# Shaping an antibody against a Roadblock/LC7 domain

The starting design is an antibody Fv that sits across a helix, a strand and the neighbouring loops of a Roadblock/LC7 domain-containing protein from Thermogladius. All structures and binding outcomes here are computed, and none has been measured.

Target: MEEAVLIVMDLNGRVMNFAADLNTPRELIESLSKLGYGAHKALSGLAAMVGLGGVGKIDFEVEGLHITVSQQAGRIIVVAHRALREVAGRGGAVAET

Starting design: VH: QVQLQESGPGLVQPSQSLSITCTVSGFSLTTNSVHWVRQSPGKGLEWLGVIYKTDWELYNAAFISRLSISKDNSKSQVFFKMNSLQTNDTAIYFCVRADATTEALDYWGQGTLVTVSA VL: DVLMTQTPLSLPVSLGDQASISCRSSQTLVDSKGDIRLEWYLQKPGQSPKLLIYKASNRASGVPDRFSGSGSGTDFTLKISRVEAADLGVYYCFQQVLLFFTFGGGTKLEIK

The predicted pose of the binder on its target:
Amino acid sequence: MEEAVLIVMDLNGRVMNFAADLNTPRELIESLSKLGYGAHKALSGLAAMVGLGGVGKIDFEVEGLHITVSQQAGRIIVVAHRALREVAGRGGAVAET
Amino acid sequence: QVQLQESGPGLVQPSQSLSITCTVSGFSLTTNSVHWVRQSPGKGLEWLGVIYKTDWELYNAAFISRLSISKDNSKSQVFFKMNSLQTNDTAIYFCVRADATTEALDYWGQGTLVTVSA
Amino acid sequence: DVLMTQTPLSLPVSLGDQASISCRSSQTLVDSKGDIRLEWYLQKPGQSPKLLIYKASNRASGVPDRFSGSGSGTDFTLKISRVEAADLGVYYCFQQVLLFFTFGGGTKLEIK
């Protein structure tokens, strides 16, 4: 399985479920849950402070992981996956993490 | 010497909440995680959840909607609360230390029997 | 989910016999550090479970060397070279690969 992680949290940041390859480091699940919850809470607070509605989706990259944080049906959802590599050449490109 | 001691109500009515306090000694809740495990009559062991030294909590998916685990590091206490008990929640409930290095469940409390009966 | 299957359910023995208890997982128990995250516990009548073996083959402190664990991948065995009365009870395997935590169904070691 590719290095892909899915985390589902409640609105208080408690992990309700996750899916990951069994060889995924435990520390990565903990770090991603904290990072995703923190990002969601911080950006939702900023959006509210300037009179905007809720945050729909946050996309960012940390150390070669593409991370998406969204809120759906009262849940915070974190998806993380390794950036795809593109082969750099005549007519091609490789995204490498 | 490492010890864990569960303190619970013994008897609980259906639909009520269960609160158990685990008091630990001989180690710090800032160095070791504590797990909760139950054993039903006629059933084997069932893992319920963990609170890590970092305060991170993880739950068995079947219980997360009605279970919360918390702790007070300064009092050396871990708290277990489960809502909406039914008769099939009758079990012996254990708090269990995980070793800081191996994470094996190396010290178990004596367990507290919780009976859910009308 | 990682399923854990123990066999046999009951293992009648005479004192002094050798005993062998099997545990199978639905997936590999090797973690990201290369450790085999399988443990064995003994619960004697009226007592809490006690750790016997961690990381598939390492005896916990105070566990006699007549207990040995072996296996790799998905198949694991606990052996008792000479059963004593103090060894009677229910044996559980347990896995904690990643953040999945599963006990086997148990094997009761009892006098024939």
């Amino acid at each position: 399985m590719e290095e892909a992680v899915l985390i589902v949290m409640d609105l208080n940041g408690r992990v309700m479920n996750f899916a990951a390859d069994l060889n995924t480091p435990r520390e990565l699940i903990e770090s991603l849950s904290k990072l995703g919850y923190g990002a969601h809470k911080a950006l939702s607070g900023l959006a509210a402070m300037v009179g905007l509605g809720g945050v729909g989706k946050i996309d960012f990259e940390v150390e070669g992981l593409h991370i998406t944080v969204s809120q759906q049906a009262g849940r915070i959802i974190v998806v993380a996956h390794r950036a795809l590599r593109e082969v750099a050449g005549r007519g091609g490109a490789v995204a490498e993490t | 010497q490492v010890q864990l001691q569960e303190s619970g109500p013994g008897l609980v009515q259906p639909s009520q909440s269960l609160s158990i306090t685990c008091t630990v000694s001989g180690f710090s809740l800032t160095t070791n995680s504590v797990h909760w495990v139950r054993q039903s009559p006629g059933k084997g062991l069932e893992w319920l959840g963990v609170i890590y030294k970092t305060d991170w909590e993880l739950y068995n998916a079947a219980f997360i909607s009605r279970l919360s685990i918390s702790k007070d590091n300064s009092k050396s206490q871990v708290f277990f609360k489960m809502n909406s008990l039914q008769t099939n929640d009758t079990a012996i409930y254990f708090c269990v230390r995980a070793d800081a290095t191996t994470e094996a469940l190396d010290y178990w409390g004596q367990g507290t029997l919780v009976t859910v009966s009308a | 989910d990682v399923l854990m299957t123990q066999t046999p359910l009951s293992l009648p023995v005479s004192l002094g016999d050798q005993a062998s208890i099997s545990c199978r997982s639905s997936q590999t128990l090797v973690d990201s550090k290369g450790d085999i995250r399988l443990e064995w516990y003994l619960q004697k009548p009226g007592q809490s479970p006690k750790l016997l073996i961690y990381k598939a083959s390492n005896r916990a402190s105070g566990v006699p060397d007549r207990f040995s664990g072996s296996g790799s991948g998905t198949d694991f065995t606990l052996k008792i070279s000479r059963v004593e009365a103090a060894d009677l009870g229910v044996y559980y395997c347990f896995q904690q690969v990643l953040l999945f935590f599963t006990f086997g169904g148990g094997t009761k070691l009892e006098i024939k």

The prefixes H: and L: mark the antibody's heavy and light chains, each numbered sequentially; unprefixed residues are the target's. CDR-H2 lies against the helix, CDR-L3 covers Phe18, and H:Glu103 forms a salt bridge with Arg26.

## The helix and the Phe18 patch

Problem: H:Trp56 contacts Val15, Ile29, Glu30, Ser33 and Lys34, H:Glu103 pairs with Arg26, and L:Gln27 touches Leu22. Is complex formation favoured or disfavoured by H:W56L + H:E103K + L:Q27E?

Solution: Strongly disfavoured in the prediction, with no reliable pose. Leucine probably covers less helix, while lysine would repel Arg26.

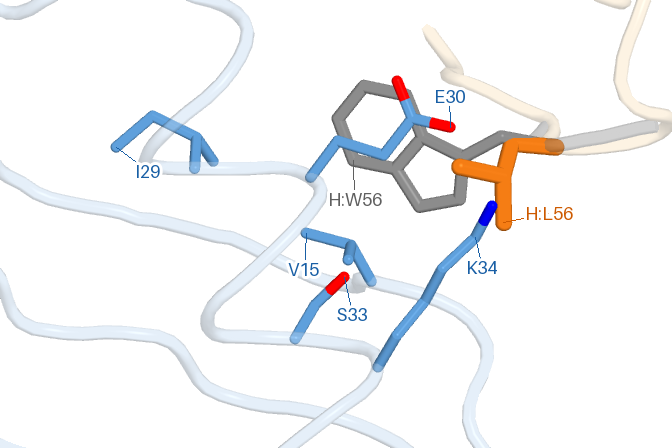
H:W56L overlaid on the earlier pose near Ile29 and Ser33, with the old side chain gray, the new orange and target residues blue. In every panel, a dashed line is a polar contact in that particular model; some don't hold up in repeat predictions, and the text doesn't count them.

Problem: H:Leu58 touches Val15, L:Ser32 touches Asn23, and L:Leu98 rests against Phe18, Leu22 and Thr24. Is H:L58R + L:S32N + L:L98H a gain or a loss for binding?

Solution: A large predicted loss. The antibody finds no convincing placement, so contacts cannot explain why.

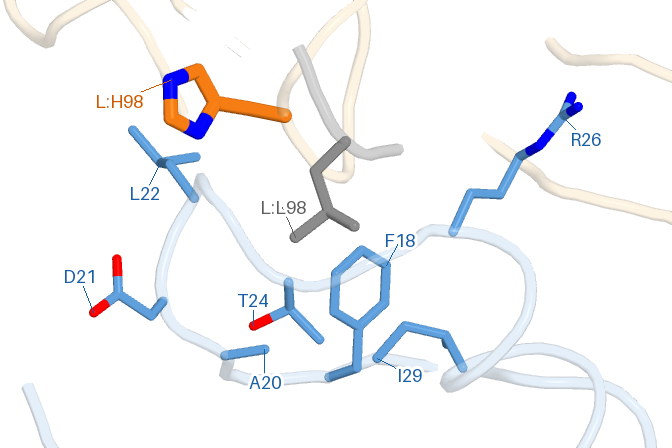
L:L98H overlaid on the earlier pose near Phe18, Leu22 and Thr24.

Problem: H:Tyr52 leans on Arg26, L:Arg37 has no steady partner, and L:Leu99 meets Phe18, Arg26 and Ile29. Tighter or looser binding after H:Y52W + L:R37M + L:L99I?

Solution: Tighter, as modelled, and this variant becomes the running best. H:Trp52 stays on Arg26, L:Ile99 keeps Phe18 and Ile29, and L:Met37 remains unengaged. New backbone hydrogen bonds link H:Thr54 to Lys34, and L:Gln96 and L:Leu98 to Arg26. The broader ring and altered branching may seat the loops better.

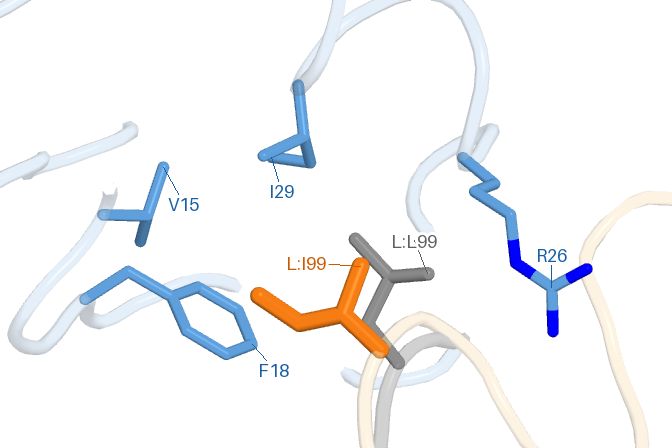
L:L99I beside Phe18, Arg26 and Ile29.

Problem: L:Ser32 now touches Asn23 and Pro25, while L:Leu98 and L:Ile99 share Phe18. Would I regret ordering L:S32M + L:L98W + L:I99F?

Solution: Probably; predicted binding gets far worse, and the pose is uncertain. Two added aromatic side chains may overcrowd the Phe18 patch.

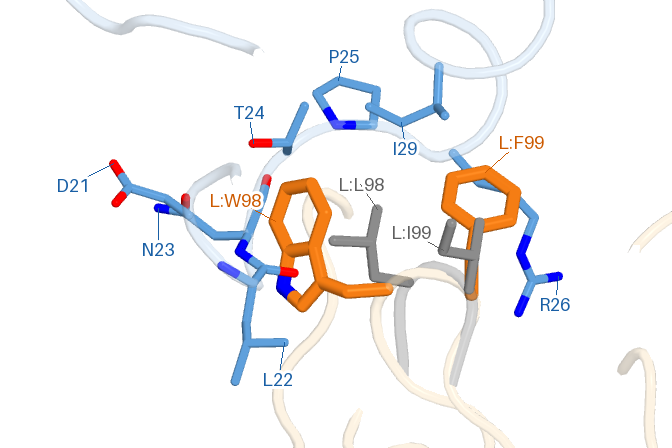
L:L98W + L:I99F overlaid on the earlier pose near Leu22, Arg26 and Ile29.

## The Asp21–Pro25 loop and the strand

Problem: H:Leu58 touches Val15, L:Asp31 grazes Asn23, and L:Leu98 contacts Phe18, Leu22, Thr24 and Arg26. Does H:L58N + L:D31Y + L:L98K favour or disfavour the complex?

Solution: The prediction strongly favours it, and all three substitutions join the running best. L:Lys98 lies against Phe18, Thr24 and Ile29 and hydrogen-bonds to the backbone of Asp21 and Leu22. L:Tyr31 rests on Pro25 and bonds to the Arg26 backbone. H:Asn58 only brushes Val15, which L:Ile99 now reaches; the L:Gln96 bond and L:Ser32's contact with Pro25 disappear. Lysine plausibly fits because its hydrocarbon stem packs while its amine reaches backbone carbonyls, though its contribution is not isolated.

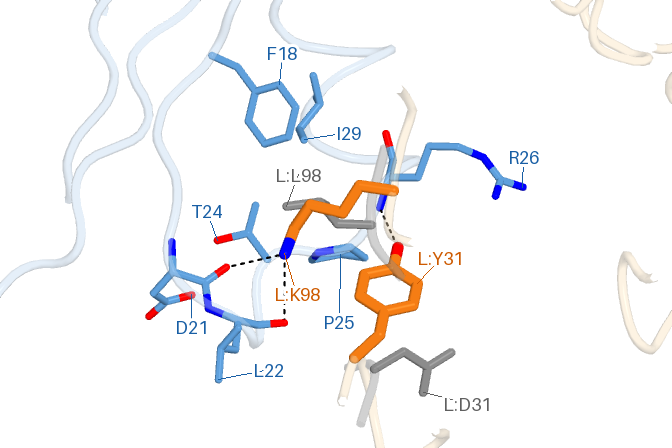
L:L98K + L:D31Y among Phe18, Asp21, Leu22, Pro25 and Arg26.

Problem: H:Glu103 pairs with Arg26, L:Ser32 grazes Leu22, and L:Phe100 spans Val15 through Phe18. Does binding gain or lose with H:E103D + L:S32P + L:F100E?

Solution: It is predicted to lose heavily, with no dependable pose. Burying a charge against the strand is probably costly, and the shorter aspartate may struggle to reach Arg26.

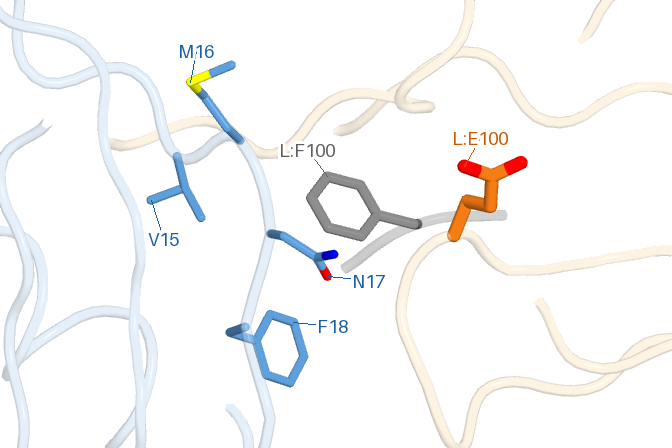
L:F100E beside Val15, Met16, Asn17 and Phe18.

Problem: H:Tyr59 lies against Arg14, L:Tyr31 engages Pro25 and Arg26, and L:Phe100 covers the strand. Tighter or looser after H:Y59Q + L:Y31W + L:F100L?

Solution: Much looser, by prediction, and no clear arrangement emerges. Losing the rings at Arg14 and the strand may remove too much packing.

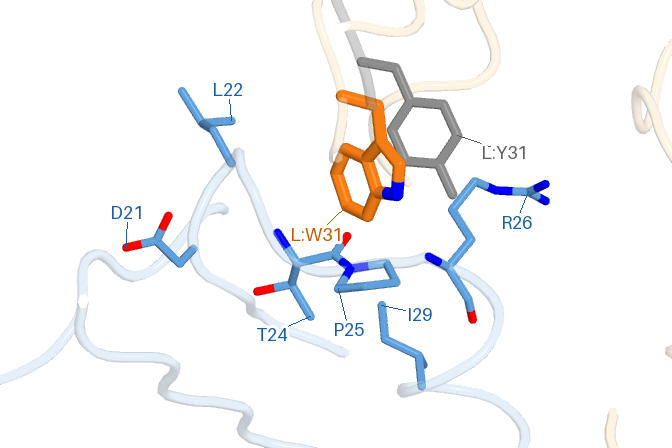
L:Y31W near Thr24, Pro25 and Arg26.

## Around Arg26 and Glu30

Problem: H:Trp56 covers Arg26, Ile29, Glu30 and Lys34, H:Glu103 pairs with Arg26, and L:Ile99 touches Val15, Phe18 and Arg26. Is H:W56N + H:E103H + L:I99G an order I'd regret?

Solution: Probably; computed binding falls sharply, leaving no trustworthy pose. The likely cost is lost nonpolar surface together with the salt bridge.

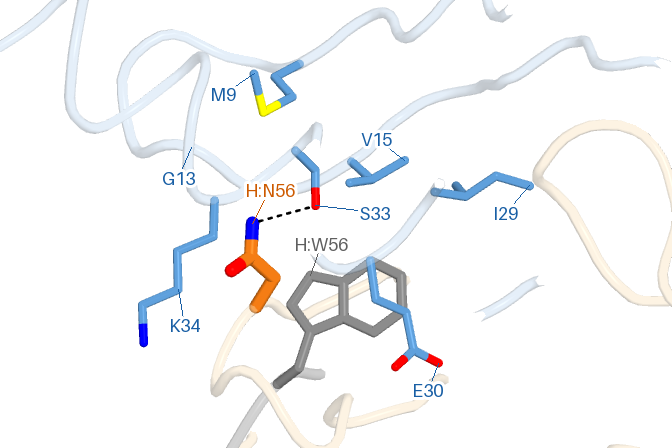
H:W56N beside Ile29, Glu30 and Lys34.

Problem: H:Thr54 hydrogen-bonds to Glu30, H:Tyr59 touches Arg14, and L:Thr28 touches Leu22. Is the complex favoured or disfavoured by H:T54P + H:Y59F + L:T28I?

Solution: Strongly disfavoured in the model, with placement unresolved. Proline cannot donate a hydrogen bond to Glu30 and may distort CDR-H2.

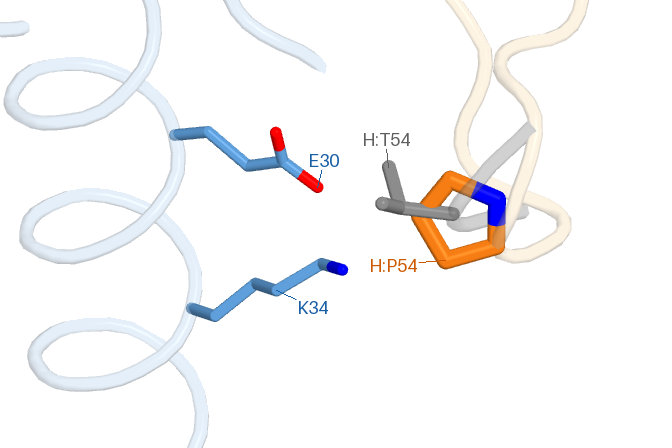
H:T54P overlaid on the earlier pose near Glu30 and Lys34.

Problem: L:Tyr31 engages Pro25 and Arg26, L:Ser32 brushes Leu22, and L:Phe100 spans Val15 through Phe18. Is L:Y31W + L:S32T + L:F100I a gain or a loss?

Solution: A predicted loss. L:Trp31 touches Arg26 and bonds to the Thr24 backbone, L:Thr32 engages Leu22 and Asn23, and L:Lys98 trades Thr24 for Ala20 and Arg26. L:Ile100 keeps only Phe18. The new contacts apparently cannot offset reduced coverage of the strand and Pro25.

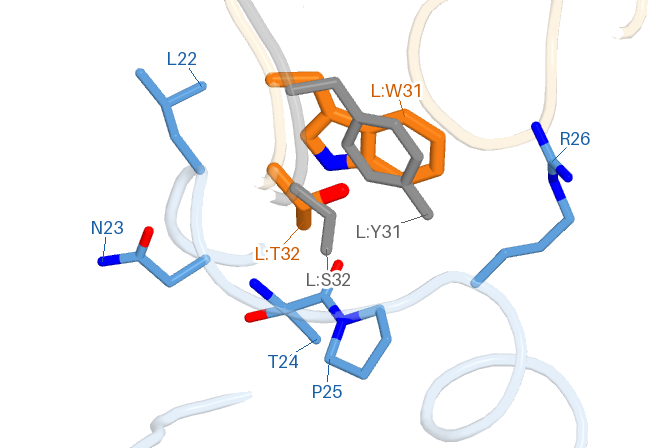
L:Y31W + L:S32T along Leu22 through Arg26.

## Between Val15 and Leu22

Problem: H:Asn58 grazes Val15, H:Glu103 pairs with Arg26, and L:Ile99 meets Val15, Phe18 and Arg26. Tighter or looser after H:N58V + H:E103D + L:I99K?

Solution: Far looser, as computed, without a settled pose. Lysine here would put positive charge among nonpolar residues and near Arg26, while aspartate may weaken the salt bridge.

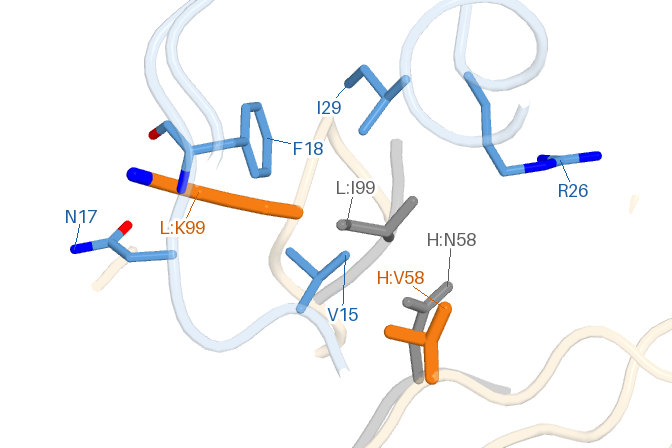
L:I99K + H:N58V overlaid on the earlier pose near Val15, Phe18 and Arg26.

Problem: H:Trp52 leans on Arg26, L:Lys98 bonds to Asp21 and Leu22, and L:Ile99 reaches Val15. Would I regret restoring the starting residues with H:W52Y + L:K98L + L:I99L?

Solution: Probably; modelled binding gets worse. H:Tyr52 adds a hydrogen bond to Arg26, and both leucines contact Phe18 and Arg26. However, L:Leu98 lacks the bonds to Asp21 and Leu22, L:Leu99 misses Val15, and L:Tyr31 leaves Pro25, suggesting a poorer fit to the loops.

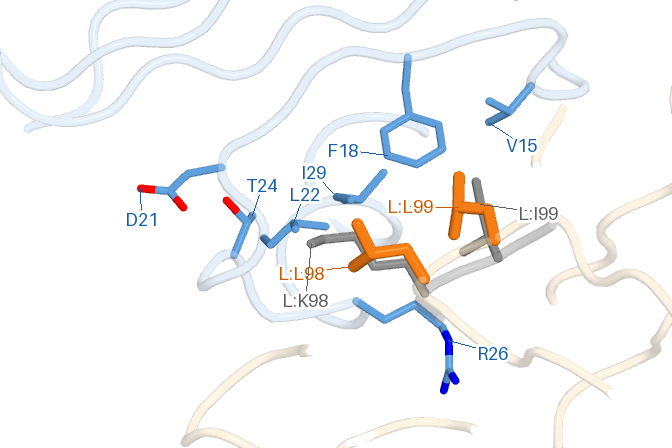
L:K98L + L:I99L near Val15, Phe18, Asp21 and Leu22.

Problem: H:Tyr59 touches Arg14, L:Thr28 touches Leu22, and L:Tyr31 engages Pro25 and Arg26. Does H:Y59N + L:T28V + L:Y31M favour or disfavour complex formation?

Solution: The prediction strongly disfavours it and offers no firm placement. Removing both tyrosines probably sacrifices flat packing surfaces and the bond to Arg26.

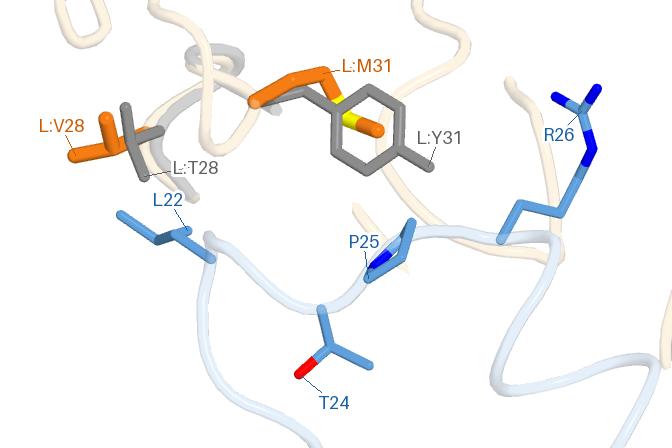
L:Y31M + L:T28V overlaid on the earlier pose near Leu22, Pro25 and Arg26.

## CDR-H2 and CDR-L3

Problem: H:Trp56 covers the helix, H:Glu103 pairs with Arg26, and L:Lys98 reaches Asp21 and Leu22. Gain or loss from H:W56Y + H:E103L + L:K98T?

Solution: A large computed loss, with the pose in doubt. Leucine cannot form the salt bridge, and threonine is probably too short to replace lysine.

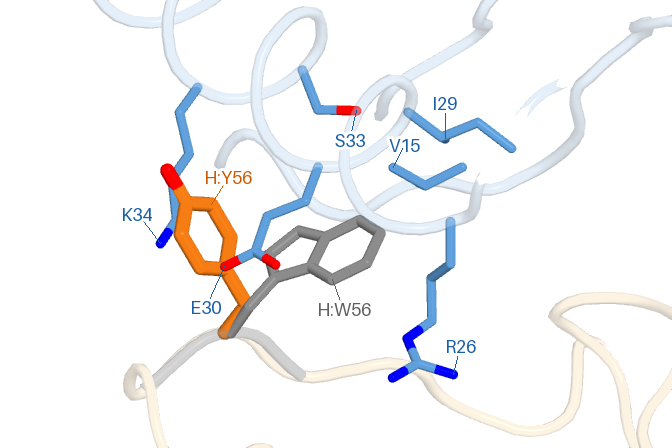
H:W56Y overlaid on the earlier pose near Arg26, Ile29, Glu30 and Lys34.

Problem: H:Thr54 bonds to Glu30, L:Ser32 grazes Leu22, and L:Ile99 touches Val15, Phe18 and Arg26. Tighter or looser after H:T54S + L:S32A + L:I99V?

Solution: Looser, by prediction. H:Ser54 and L:Ala32 preserve their predecessors' contacts, but L:Val99 no longer reaches Val15, which may account for the decline.

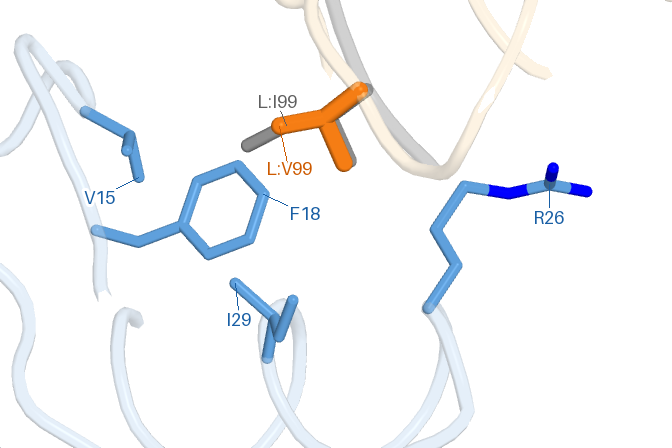
L:I99V beside Val15, Phe18 and Arg26.

Problem: H:Thr54 bonds to Glu30, L:Ser32 brushes Leu22, and L:Phe100 covers the strand. Would I regret ordering H:T54H + L:S32E + L:F100W?

Solution: Probably; expected binding is far worse, with no credible pose. Histidine and tryptophan may be too bulky for these sites.

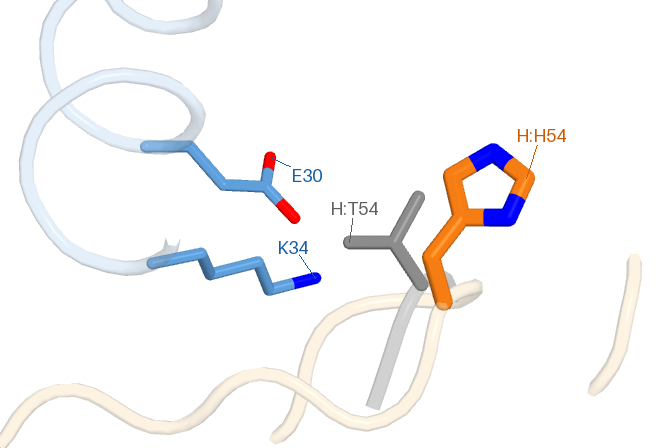
H:T54H overlaid on the earlier pose near Glu30 and Lys34.

## The whole interface

The overall best carries H:Y52W + H:L58N + L:D31Y + L:R37M + L:L98K + L:L99I. Its interface is confidently modelled, and its predicted binding is far better than the starting design's.

Final design: VH: QVQLQESGPGLVQPSQSLSITCTVSGFSLTTNSVHWVRQSPGKGLEWLGVIWKTDWENYNAAFISRLSISKDNSKSQVFFKMNSLQTNDTAIYFCVRADATTEALDYWGQGTLVTVSA VL: DVLMTQTPLSLPVSLGDQASISCRSSQTLVYSKGDIMLEWYLQKPGQSPKLLIYKASNRASGVPDRFSGSGSGTDFTLKISRVEAADLGVYYCFQQVKIFFTFGGGTKLEIK

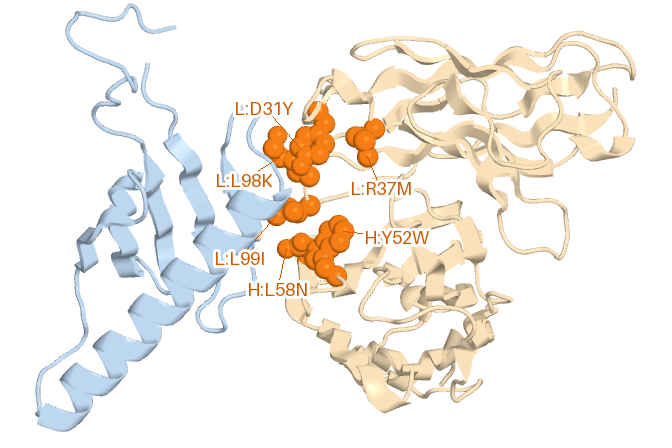
The final complex, with the target pale blue, the binder pale orange and side chains that differ from the start as orange spheres.

Every variant changes three residues together, so preferences at single positions are inferences. At the helix, the predictions favour broad aromatics at H:Trp52 and H:Trp56, a small hydrogen-bond donor at H:Thr54 for Glu30, and a long acidic side chain at H:Glu103 for Arg26.

Along the loops and strand, they favour rings at H:Tyr59 against Arg14, L:Tyr31 against Pro25, and L:Phe100 across Val15 through Phe18. L:Ile99 supplies a medium-sized nonpolar group, while L:Lys98 combines packing with hydrogen bonds to the target's backbone.

The predictions disfavour variants that shrink these aromatics, replace the glutamate facing Arg26, crowd CDR-L3 with larger rings, or put charge in place of L:Ile99 or L:Phe100.